The target is a nonstructural protein from unclassified Microviridae.

Target sequence: MHRKRVTMIQKMFSIYDQKSGTFHVPFFKPTHGEAERDFRSAVNDPKSTLNQYPDDFDLYYLGEYDSNVGKFAPLDSPNHCLKAVQCVNPKPLQN

Starting antibody Fv, numbered sequentially along each chain: VH: EVQLVESGGDLVKPGGSLKLSCAASRFTFSEYYMSWVRQTPDKRLEWVATILNKRNKKYYPDSVKGRFTISRDNAKNTLYLQMSSLRSEDTAMYYCARLYEWVPDYWGQGTSVTVSS VL: DVVMTQTPLSLPVSLGDQASISCRSSQSLQYSSGNNFLHWYLQKPGQSPKVLMYKLRPFNSGVSDRFSGSGSGTDFTLKISRVEAEDLGVYFCSQDLDLSITFGAGTKLELK

This is the structural model for those sequences.
Amino acid sequence: MHRKRVTMIQKMFSIYDQKSGTFHVPFFKPTHGEAERDFRSAVNDPKSTLNQYPDDFDLYYLGEYDSNVGKFAPLDSPNHCLKAVQCVNPKPLQN
Amino acid sequence: EVQLVESGGDLVKPGGSLKLSCAASRFTFSEYYMSWVRQTPDKRLEWVATILNKRNKKYYPDSVKGRFTISRDNAKNTLYLQMSSLRSEDTAMYYCARLYEWVPDYWGQGTSVTVSS
Amino acid sequence: DVVMTQTPLSLPVSLGDQASISCRSSQSLQYSSGNNFLHWYLQKPGQSPKVLMYKLRPFNSGVSDRFSGSGSGTDFTLKISRVEAEDLGVYFCSQDLDLSITFGAGTKLELK
Repeated sequence: MHRKRVTMIQKMFSIYDQKSGTFHVPFFKPTHGEAERDFRSAVNDPKSTLNQYPDDFDLYYLGEYDSNVGKFAPLDSPNHCLKAVQCVNPKPLQN
Repeated sequence: EVQLVESGGDLVKPGGSLKLSCAASRFTFSEYYMSWVRQTPDKRLEWVATILNKRNKKYYPDSVKGRFTISRDNAKNTLYLQMSSLRSEDTAMYYCARLYEWVPDYWGQGTSVTVSS
Repeated sequence: DVVMTQTPLSLPVSLGDQASISCRSSQSLQYSSGNNFLHWYLQKPGQSPKVLMYKLRPFNSGVSDRFSGSGSGTDFTLKISRVEAEDLGVYFCSQDLDLSITFGAGTKLELK
């Protein structure tokens, strides 16, 4: 079974910690939406530091990574995506 | 249904102080961020203060910073707004609000504050 | 900091009409993630405001499908496909992009 190789551009993200003044180890997702979803899940996980100190953390977009050739294309500066405090909800919307 | 009941609104003179209360029920108060939002006589809405549910981290716009203090007592399910150095522009209906992802989703009926000579 | 401008300030309608309310922000409410930090509230006569639209979508299943939100960046629109008596009141847009919440001046939807 052969699949045509497709150029895979991954988006690179990190969480900024205001207390340490540093960015966490970056992570990669195909889309901003997936990164936001995972960030939101972490913020609402009672066991996470993001849940305990949401006012300290922000999600940033850092650039792109081409997984076919192993090359990074960083932004000139990190783009702010979300503040953790904006993601806190004790219960999802009920419908 | 979420219930928020504000109290403590009054007529006060400029330079005066006033403490508002908001009794919360029918939801787990200690899990939610809470805000005060006011509606001025011309019907404009202005955000006044937000308090997180942990470590009592607080946020204010410049218009009230240093004069207003938001606080909460999770054991009593009560939100407070301590106002000092009151000015005529602080005249408004003051609403207590619960936040959903930083957005006021449920508001009380309000308590009226009038600052007048 | 972010100024929200609503038009019109008053919108007289007949029941069954379509209605369109505009909200414009002084800076983009869309971040690189594609989110628009723009929300709509309805304040019915004698009541406190209630959230209607959250990030351009109905807040919950209690919001009629006659309401739709659209727009991006700085220009946003709330549409009501068929106005009913329960829709009358004042509509406010709001933003929370940088944690400082600001509101538009409101649009009063009222009978002709």

Nothing here has been tested at the bench, so every structure and every effect on binding is a computed prediction.

## Light 31, 32 and 37

Could light Y31R, S32I and F37Y, all in CDR-L1, loosen the antibody's grip? No, the predicted grip stays about the same, so the starting design remains the current lead.

Light Arg31 gives up tyrosine's packing on target His80 and Cys81 for a hydrogen bond to Gln86. Light Ile32 rests on target His32 and Asn79, which serine only grazed, and light Tyr37 trades packing on target Leu82 for a hydrogen bond to Arg40. Losses elsewhere, at target Gln86 and Asn95, may offset the gains.

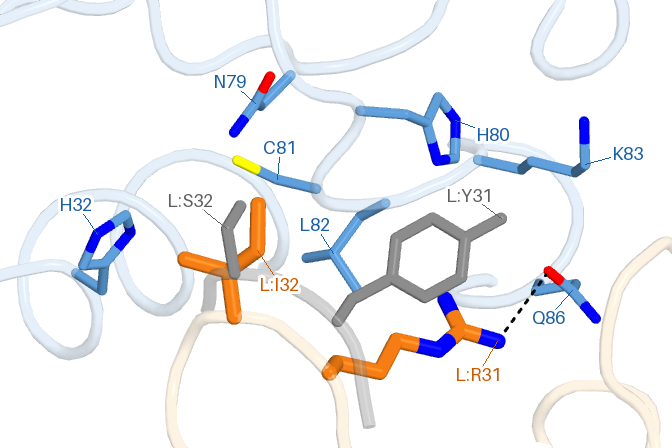
Light S32I and Y31R near target His32, His80 and Gln86, with old side chains gray, new ones orange and target residues blue. Here and below, any dashes link polar atoms that lie close in one sampled model; the description keeps to bonds found in a majority of the models.

## Light 32, 97 and 98

Should I prioritize light S32T, L97F and D98E? No, predicted binding falls sharply.

In the current lead, light Ser32 and Asp98 hardly reach the target, while light Leu97 bonds to target Gln86 through its backbone. All three grow larger, but the variant has no reliable pose to show whether crowding is the problem.

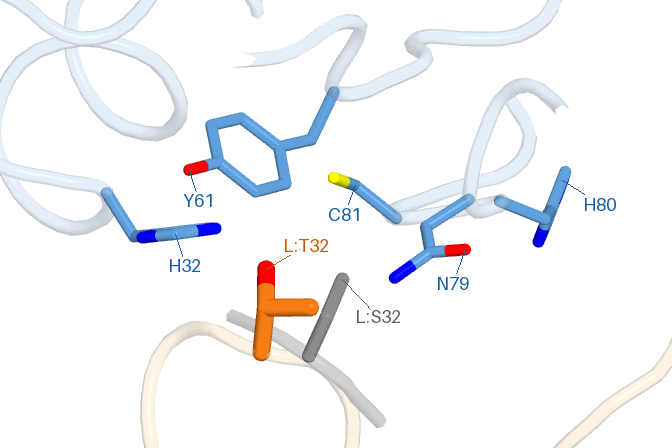
Light S32T overlaid on the earlier pose, near target His32 and Asn79.

## Light 32, 33 and 100

Do light S32G, S33G and S100K bring stronger binding? No, it is predicted to weaken greatly.

Light Ser33 had packed on target His32, and light Ser100 had no lasting contact. Adjacent glycines might make CDR-L1 too flexible, though with the pose uncertain, the new lysine is also a suspect.

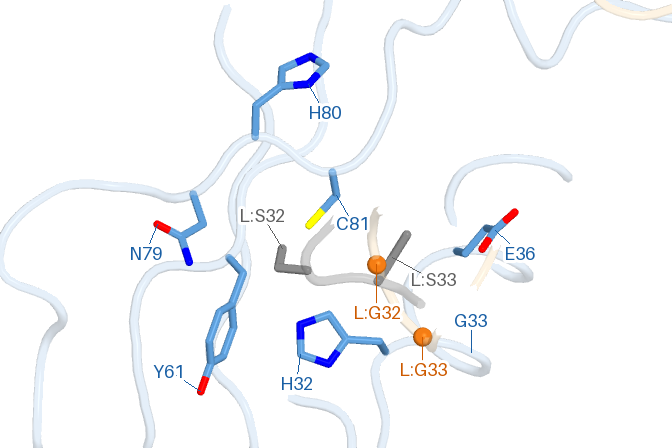
Light S32G and S33G overlaid on the earlier pose, near target His32 and Glu36.

## Light 32, 60 and 96

Are light S32P, N60H and D96I neutral together? No, they are predicted to be detrimental.

Light Asn60 had brushed target Gln94 and Asn95, and light Asp96 had a backbone bond to target Gln86. Proline and branched isoleucine can restrict a loop's shape, but no dependable pose emerges to test that idea.

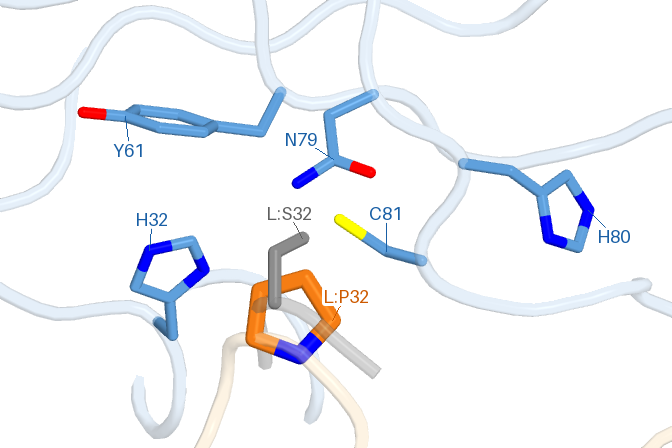
Light S32P near target His32, Tyr61 and Asn79.

## Heavy 33, light 33 and 97

Would heavy Y33R with light S33G and L97R bind more weakly or more strongly? Much more weakly, the model predicts.

Heavy Tyr33 had packed on target Val85 and Val88, a greasy patch that probably suits arginine poorly. The variant cannot be placed with confidence, so neither light mutation is cleared.

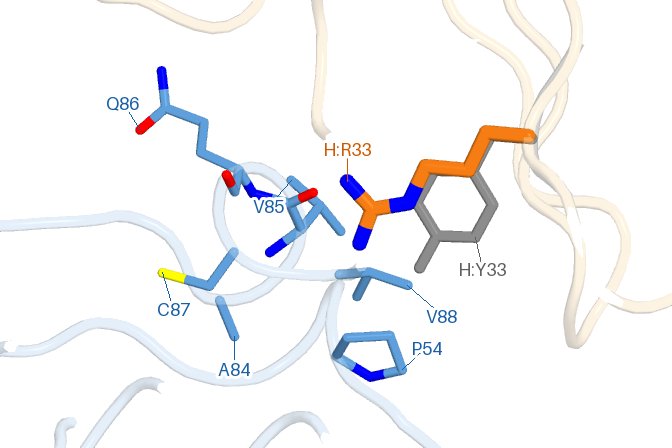
Heavy Y33R overlaid on the earlier pose, near target Val85 and Val88.

## Light 31, 35 and 99

Could light Y31F, N35Y and L99E cost some grip? Yes, the predicted grip loosens drastically.

The mutations remove light Tyr31's hydroxyl, replace the light asparagine that bonded to target Glu36, and put a charge where light Leu99 packed on target Lys83, Val85 and Gln86. Burying that charge could be costly, but the pose is too uncertain to tell.

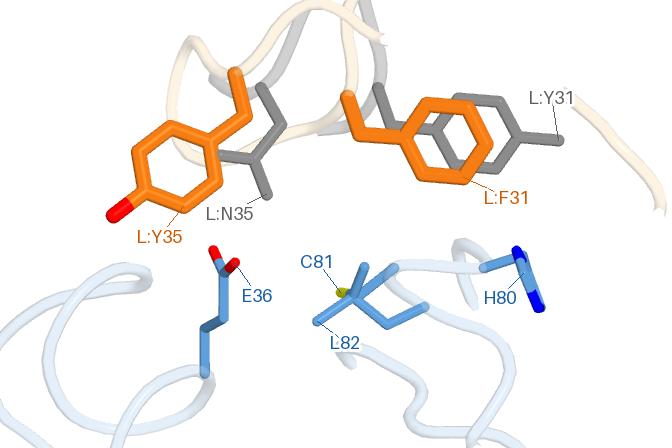
Light Y31F and N35Y overlaid on the earlier pose, near target Glu36 and His80.

## Light 37 and 97

Is light F37Y with L97F worth prioritizing? No, expected binding drops steeply.

The original residues touched target Leu82 and Gln86, respectively. No convincing pose forms, and the old contacts don't explain why. Light F37Y was tolerated in the first variant, so its companions may matter.

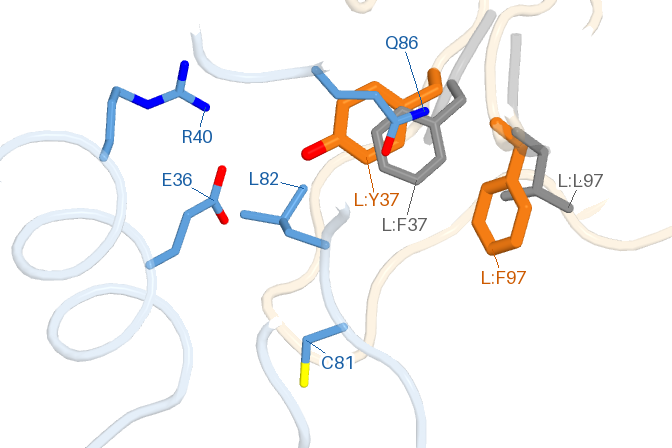
Light F37Y and L97F overlaid on the earlier pose, near target Leu82 and Gln86.

## Heavy 33, light 32 and 33

Do heavy Y33H, light S32H and light S33G strengthen binding? No, the prediction roughly matches the current lead, which stays.

Heavy His33 still packs on target Val88 and now bonds to the backbone of Val85. Light His32 packs on target His32 and Tyr61, perhaps making up for light Gly33, which barely reaches target His32.

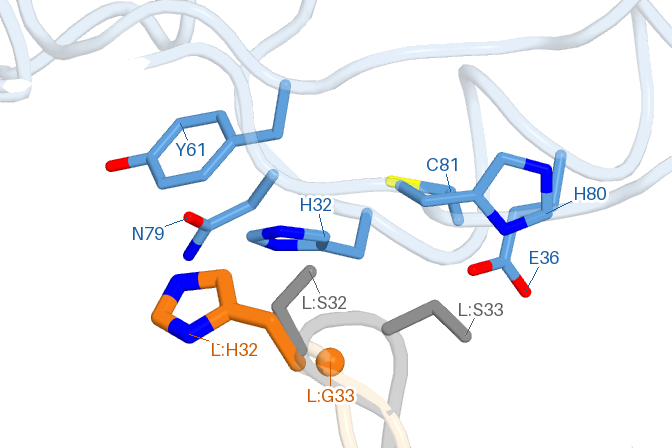
Light S32H and S33G near target His32 and Tyr61.

## Heavy 33, light 31 and 97

Is combining heavy Y33F with light Y31R and L97F a neutral move? No, the predicted benefit is large, and this variant becomes the current lead.

Heavy Phe33 covers target Val85 and Val88 without needing a hydroxyl. Light Arg31, with its long stem and polar tip, keeps the packing on target His80 and Cys81 and adds a hydrogen bond to His80. Light Phe97 preserves the backbone bond to target Gln86, despite appearing in two poor variants. Heavy-chain contacts with target Asn89 and Leu93 are lost, so the contacts hardly explain a gain this big.

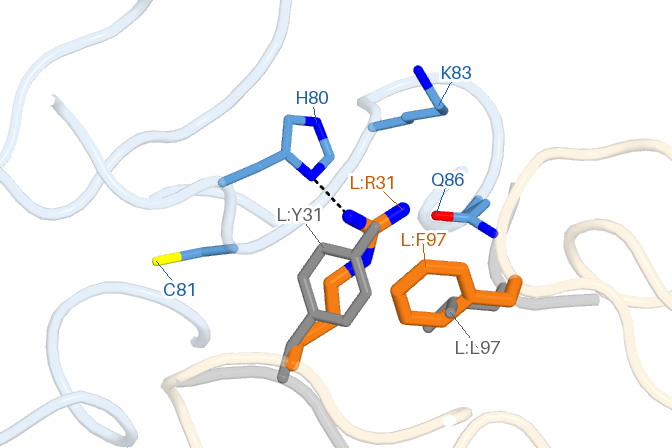
Light Y31R and L97F near target His80, Cys81 and Gln86.

## Heavy 100, light 32 and 96

Would heavy Y100S with light S32I and D96S bind more weakly or more strongly? More strongly, by prediction, and all three carry forward.

Light Ile32 packs on target His32, Tyr61 and Asn79, plausibly filling space that serine left open. Light Ser96 retains the backbone bond to target Gln86, and heavy Ser100 touches target Lys91 where tyrosine touched Asn89. Nearby, light Arg31 gains a bond to the backbone of target Cys81.

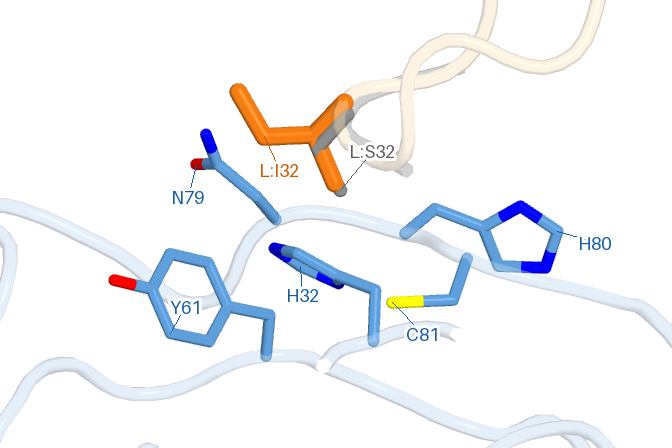
Light S32I near target His32, Tyr61 and Asn79.

## Heavy 32 and 55, light 54

Could heavy Y32S, heavy R55L and light Y54W weaken the hold? Yes, the modelled hold is far weaker.

Leucine at heavy 55, in CDR-H2, still packs on target Tyr53 but cannot reproduce arginine's salt bridge to Asp55 or its bond to the Gln52 backbone. Heavy Ser32 and light framework Trp54 lose their predecessors' packing on target Asn89 and Lys91, respectively. The pose also shifts, so the cost may be shared.

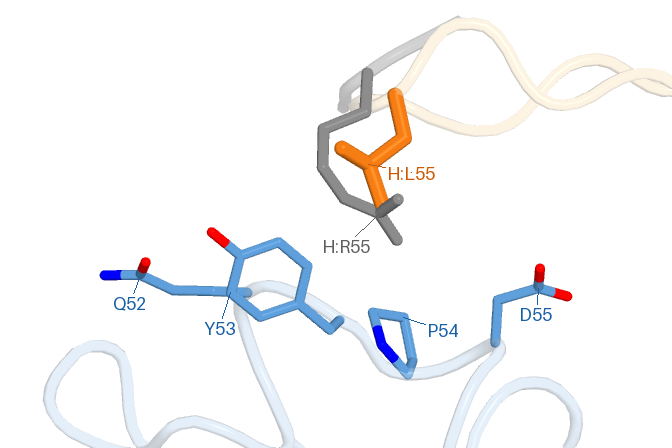
Heavy R55L near target Gln52, Tyr53 and Asp55.

## Heavy 98 and 100

Should I prioritize heavy R98T and S100Y, both in CDR-H3? Yes, predicted binding rises, making this the current lead.

Heavy Arg98 sat close to target Lys91, positive beside positive. Threonine removes that likely repulsion and packs on target Leu93, joined by heavy Val2 and Phe27. The restored heavy Tyr100 lies against target Asn89 and Pro92. Since improved variants have gone both ways at heavy 100, its best residue may depend on its neighbors.

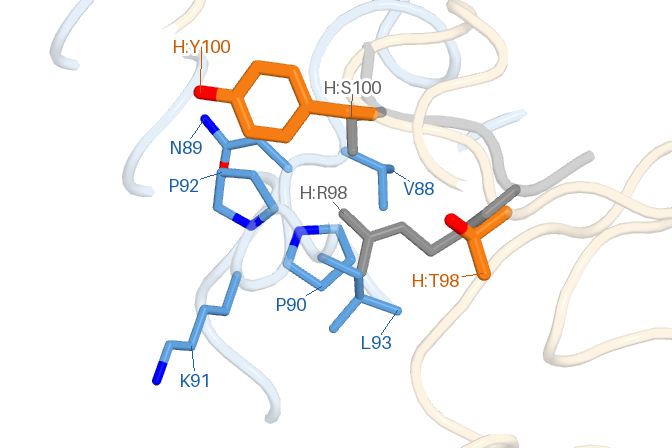
Heavy S100Y and R98T near target Asn89, Lys91, Pro92 and Leu93.

## Heavy 33 and 105

Do heavy F33Y and D105E bring stronger binding? No, the prediction is about level, and neither is kept.

Either ring at heavy 33 packs on target Val85 and Val88. Heavy Glu105 keeps aspartate's bonds to the backbone of target Leu93 and Gln94, and its extra length adds packing from Pro92 to Gln94, with no evident net benefit.

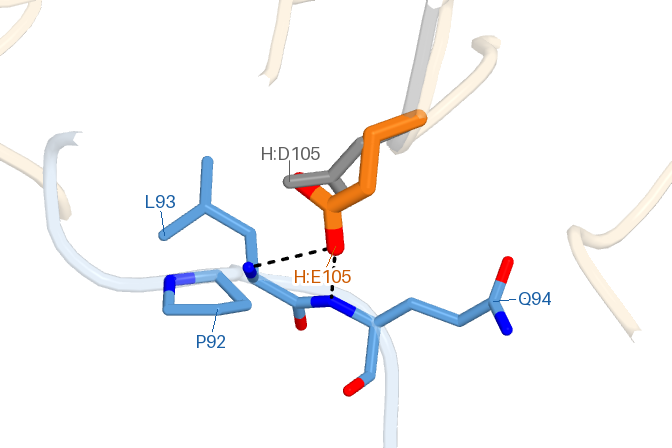
Heavy D105E near target Pro92, Leu93 and Gln94.

## Heavy 56 and 105, light 37

Are heavy N56G, heavy D105E and light F37Y neutral as a set? No, they are predicted to help, and the variant takes over as the current lead.

Heavy Glu105 again adds packing on target Pro92 and Leu93 while keeping the backbone bonds. Light Tyr37 only skims target Leu82, where phenylalanine packed and light Arg31 now settles. Heavy 56 has no stable contact before or after, though glycine might relax its loop. No single mutation can claim the gain.

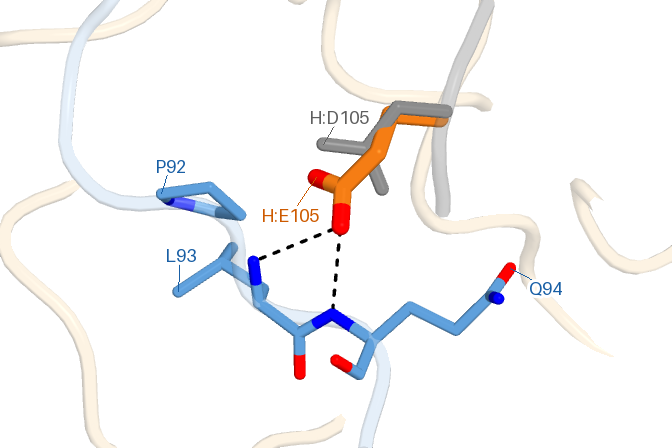
Heavy D105E beside target Pro92, Leu93 and Gln94.

## Heavy 32 and 105, light 59

Would heavy Y32M, heavy E105V and light F59H bind more weakly or more strongly? More weakly, the model suggests.

All three loosen contacts with the target's tail. Heavy Met32 keeps target Pro90 but loses tyrosine's packing on Lys91 and Leu93 and its bond to the Lys91 backbone. Heavy Val105 has no carboxylate to accept backbone hydrogen bonds, and light His59 loses phenylalanine's packing on target Pro92 and Gln94.

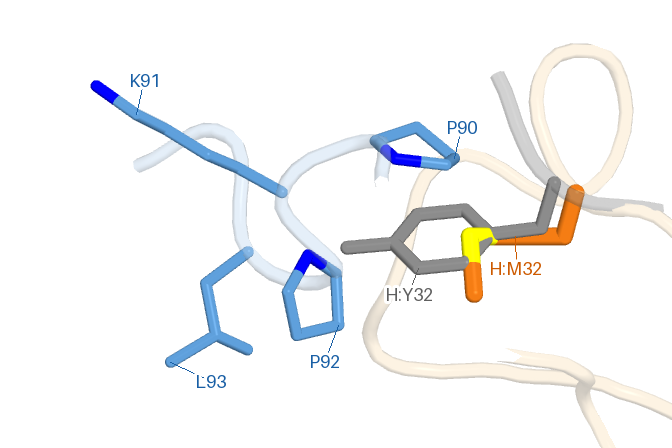
Heavy Y32M near target Pro90, Lys91 and Leu93.

## Heavy 55 and 99, light 99

Could heavy R55H, heavy L99N and light L99F cost some grip? Yes, the prediction shows a severe loss.

Heavy Arg55 had salt bridges to target Asp55 and Asp56, which a shorter, mostly uncharged histidine is unlikely to maintain. Heavy Leu99 had grazed target Pro90, and light Leu99 had packed on target Lys83 and Gln86. Without a trustworthy pose, the cause stays open.

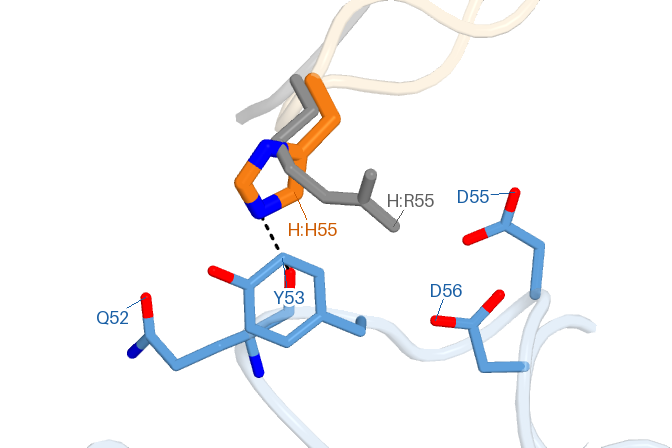
Heavy R55H near target Tyr53, Asp55 and Asp56.

## What the target wants

The best design overall carries heavy Y33F, N56G, R98T and D105E with light Y31R, S32I, F37Y, D96S and L97F. It is predicted to bind far better than the start, with a confidently modelled interface.

Final sequence: VH: EVQLVESGGDLVKPGGSLKLSCAASRFTFSEYFMSWVRQTPDKRLEWVATILNKRGKKYYPDSVKGRFTISRDNAKNTLYLQMSSLRSEDTAMYYCATLYEWVPEYWGQGTSVTVSS VL: DVVMTQTPLSLPVSLGDQASISCRSSQSLQRISGNNYLHWYLQKPGQSPKVLMYKLRPFNSGVSDRFSGSGSGTDFTLKISRVEAEDLGVYFCSQSFDLSITFGAGTKLELK

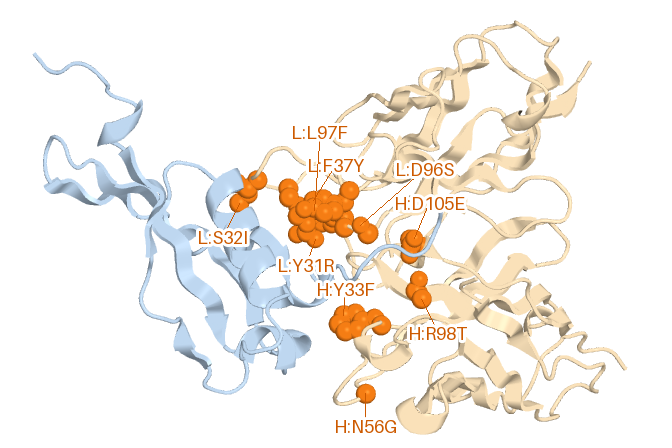
The final complex, with the target pale blue, the antibody pale orange and side chains that differ from the start as orange spheres.

The predictions favor rings at heavy 33 and 102 against target Val85, and keeping heavy Glu101, which pairs with target Arg40 and bonds to Val88 and Asn89. Target Asp55 and Asp56 suit positive partners, here heavy Arg55 and, for Asp55, heavy Lys57. Along the target's tail, from Pro90 to Gln94, the favored arrangement has aromatics at heavy 32 and light 59, a small uncharged residue at heavy 98, and an acid at heavy 105.

On the light chain, the predictions favor arginine at 31 near target Cys81, isoleucine at 32 against target His32 and Tyr61, leucine at 99, and backbone bonds from 96 and 97 to target Gln86.

They discourage arginine at heavy 33, replacing heavy Arg55 or light Leu99, and stripping contacts from the target's tail. Because every variant combines mutations, these preferences are inferences, and a residue that suits one combination may not suit another.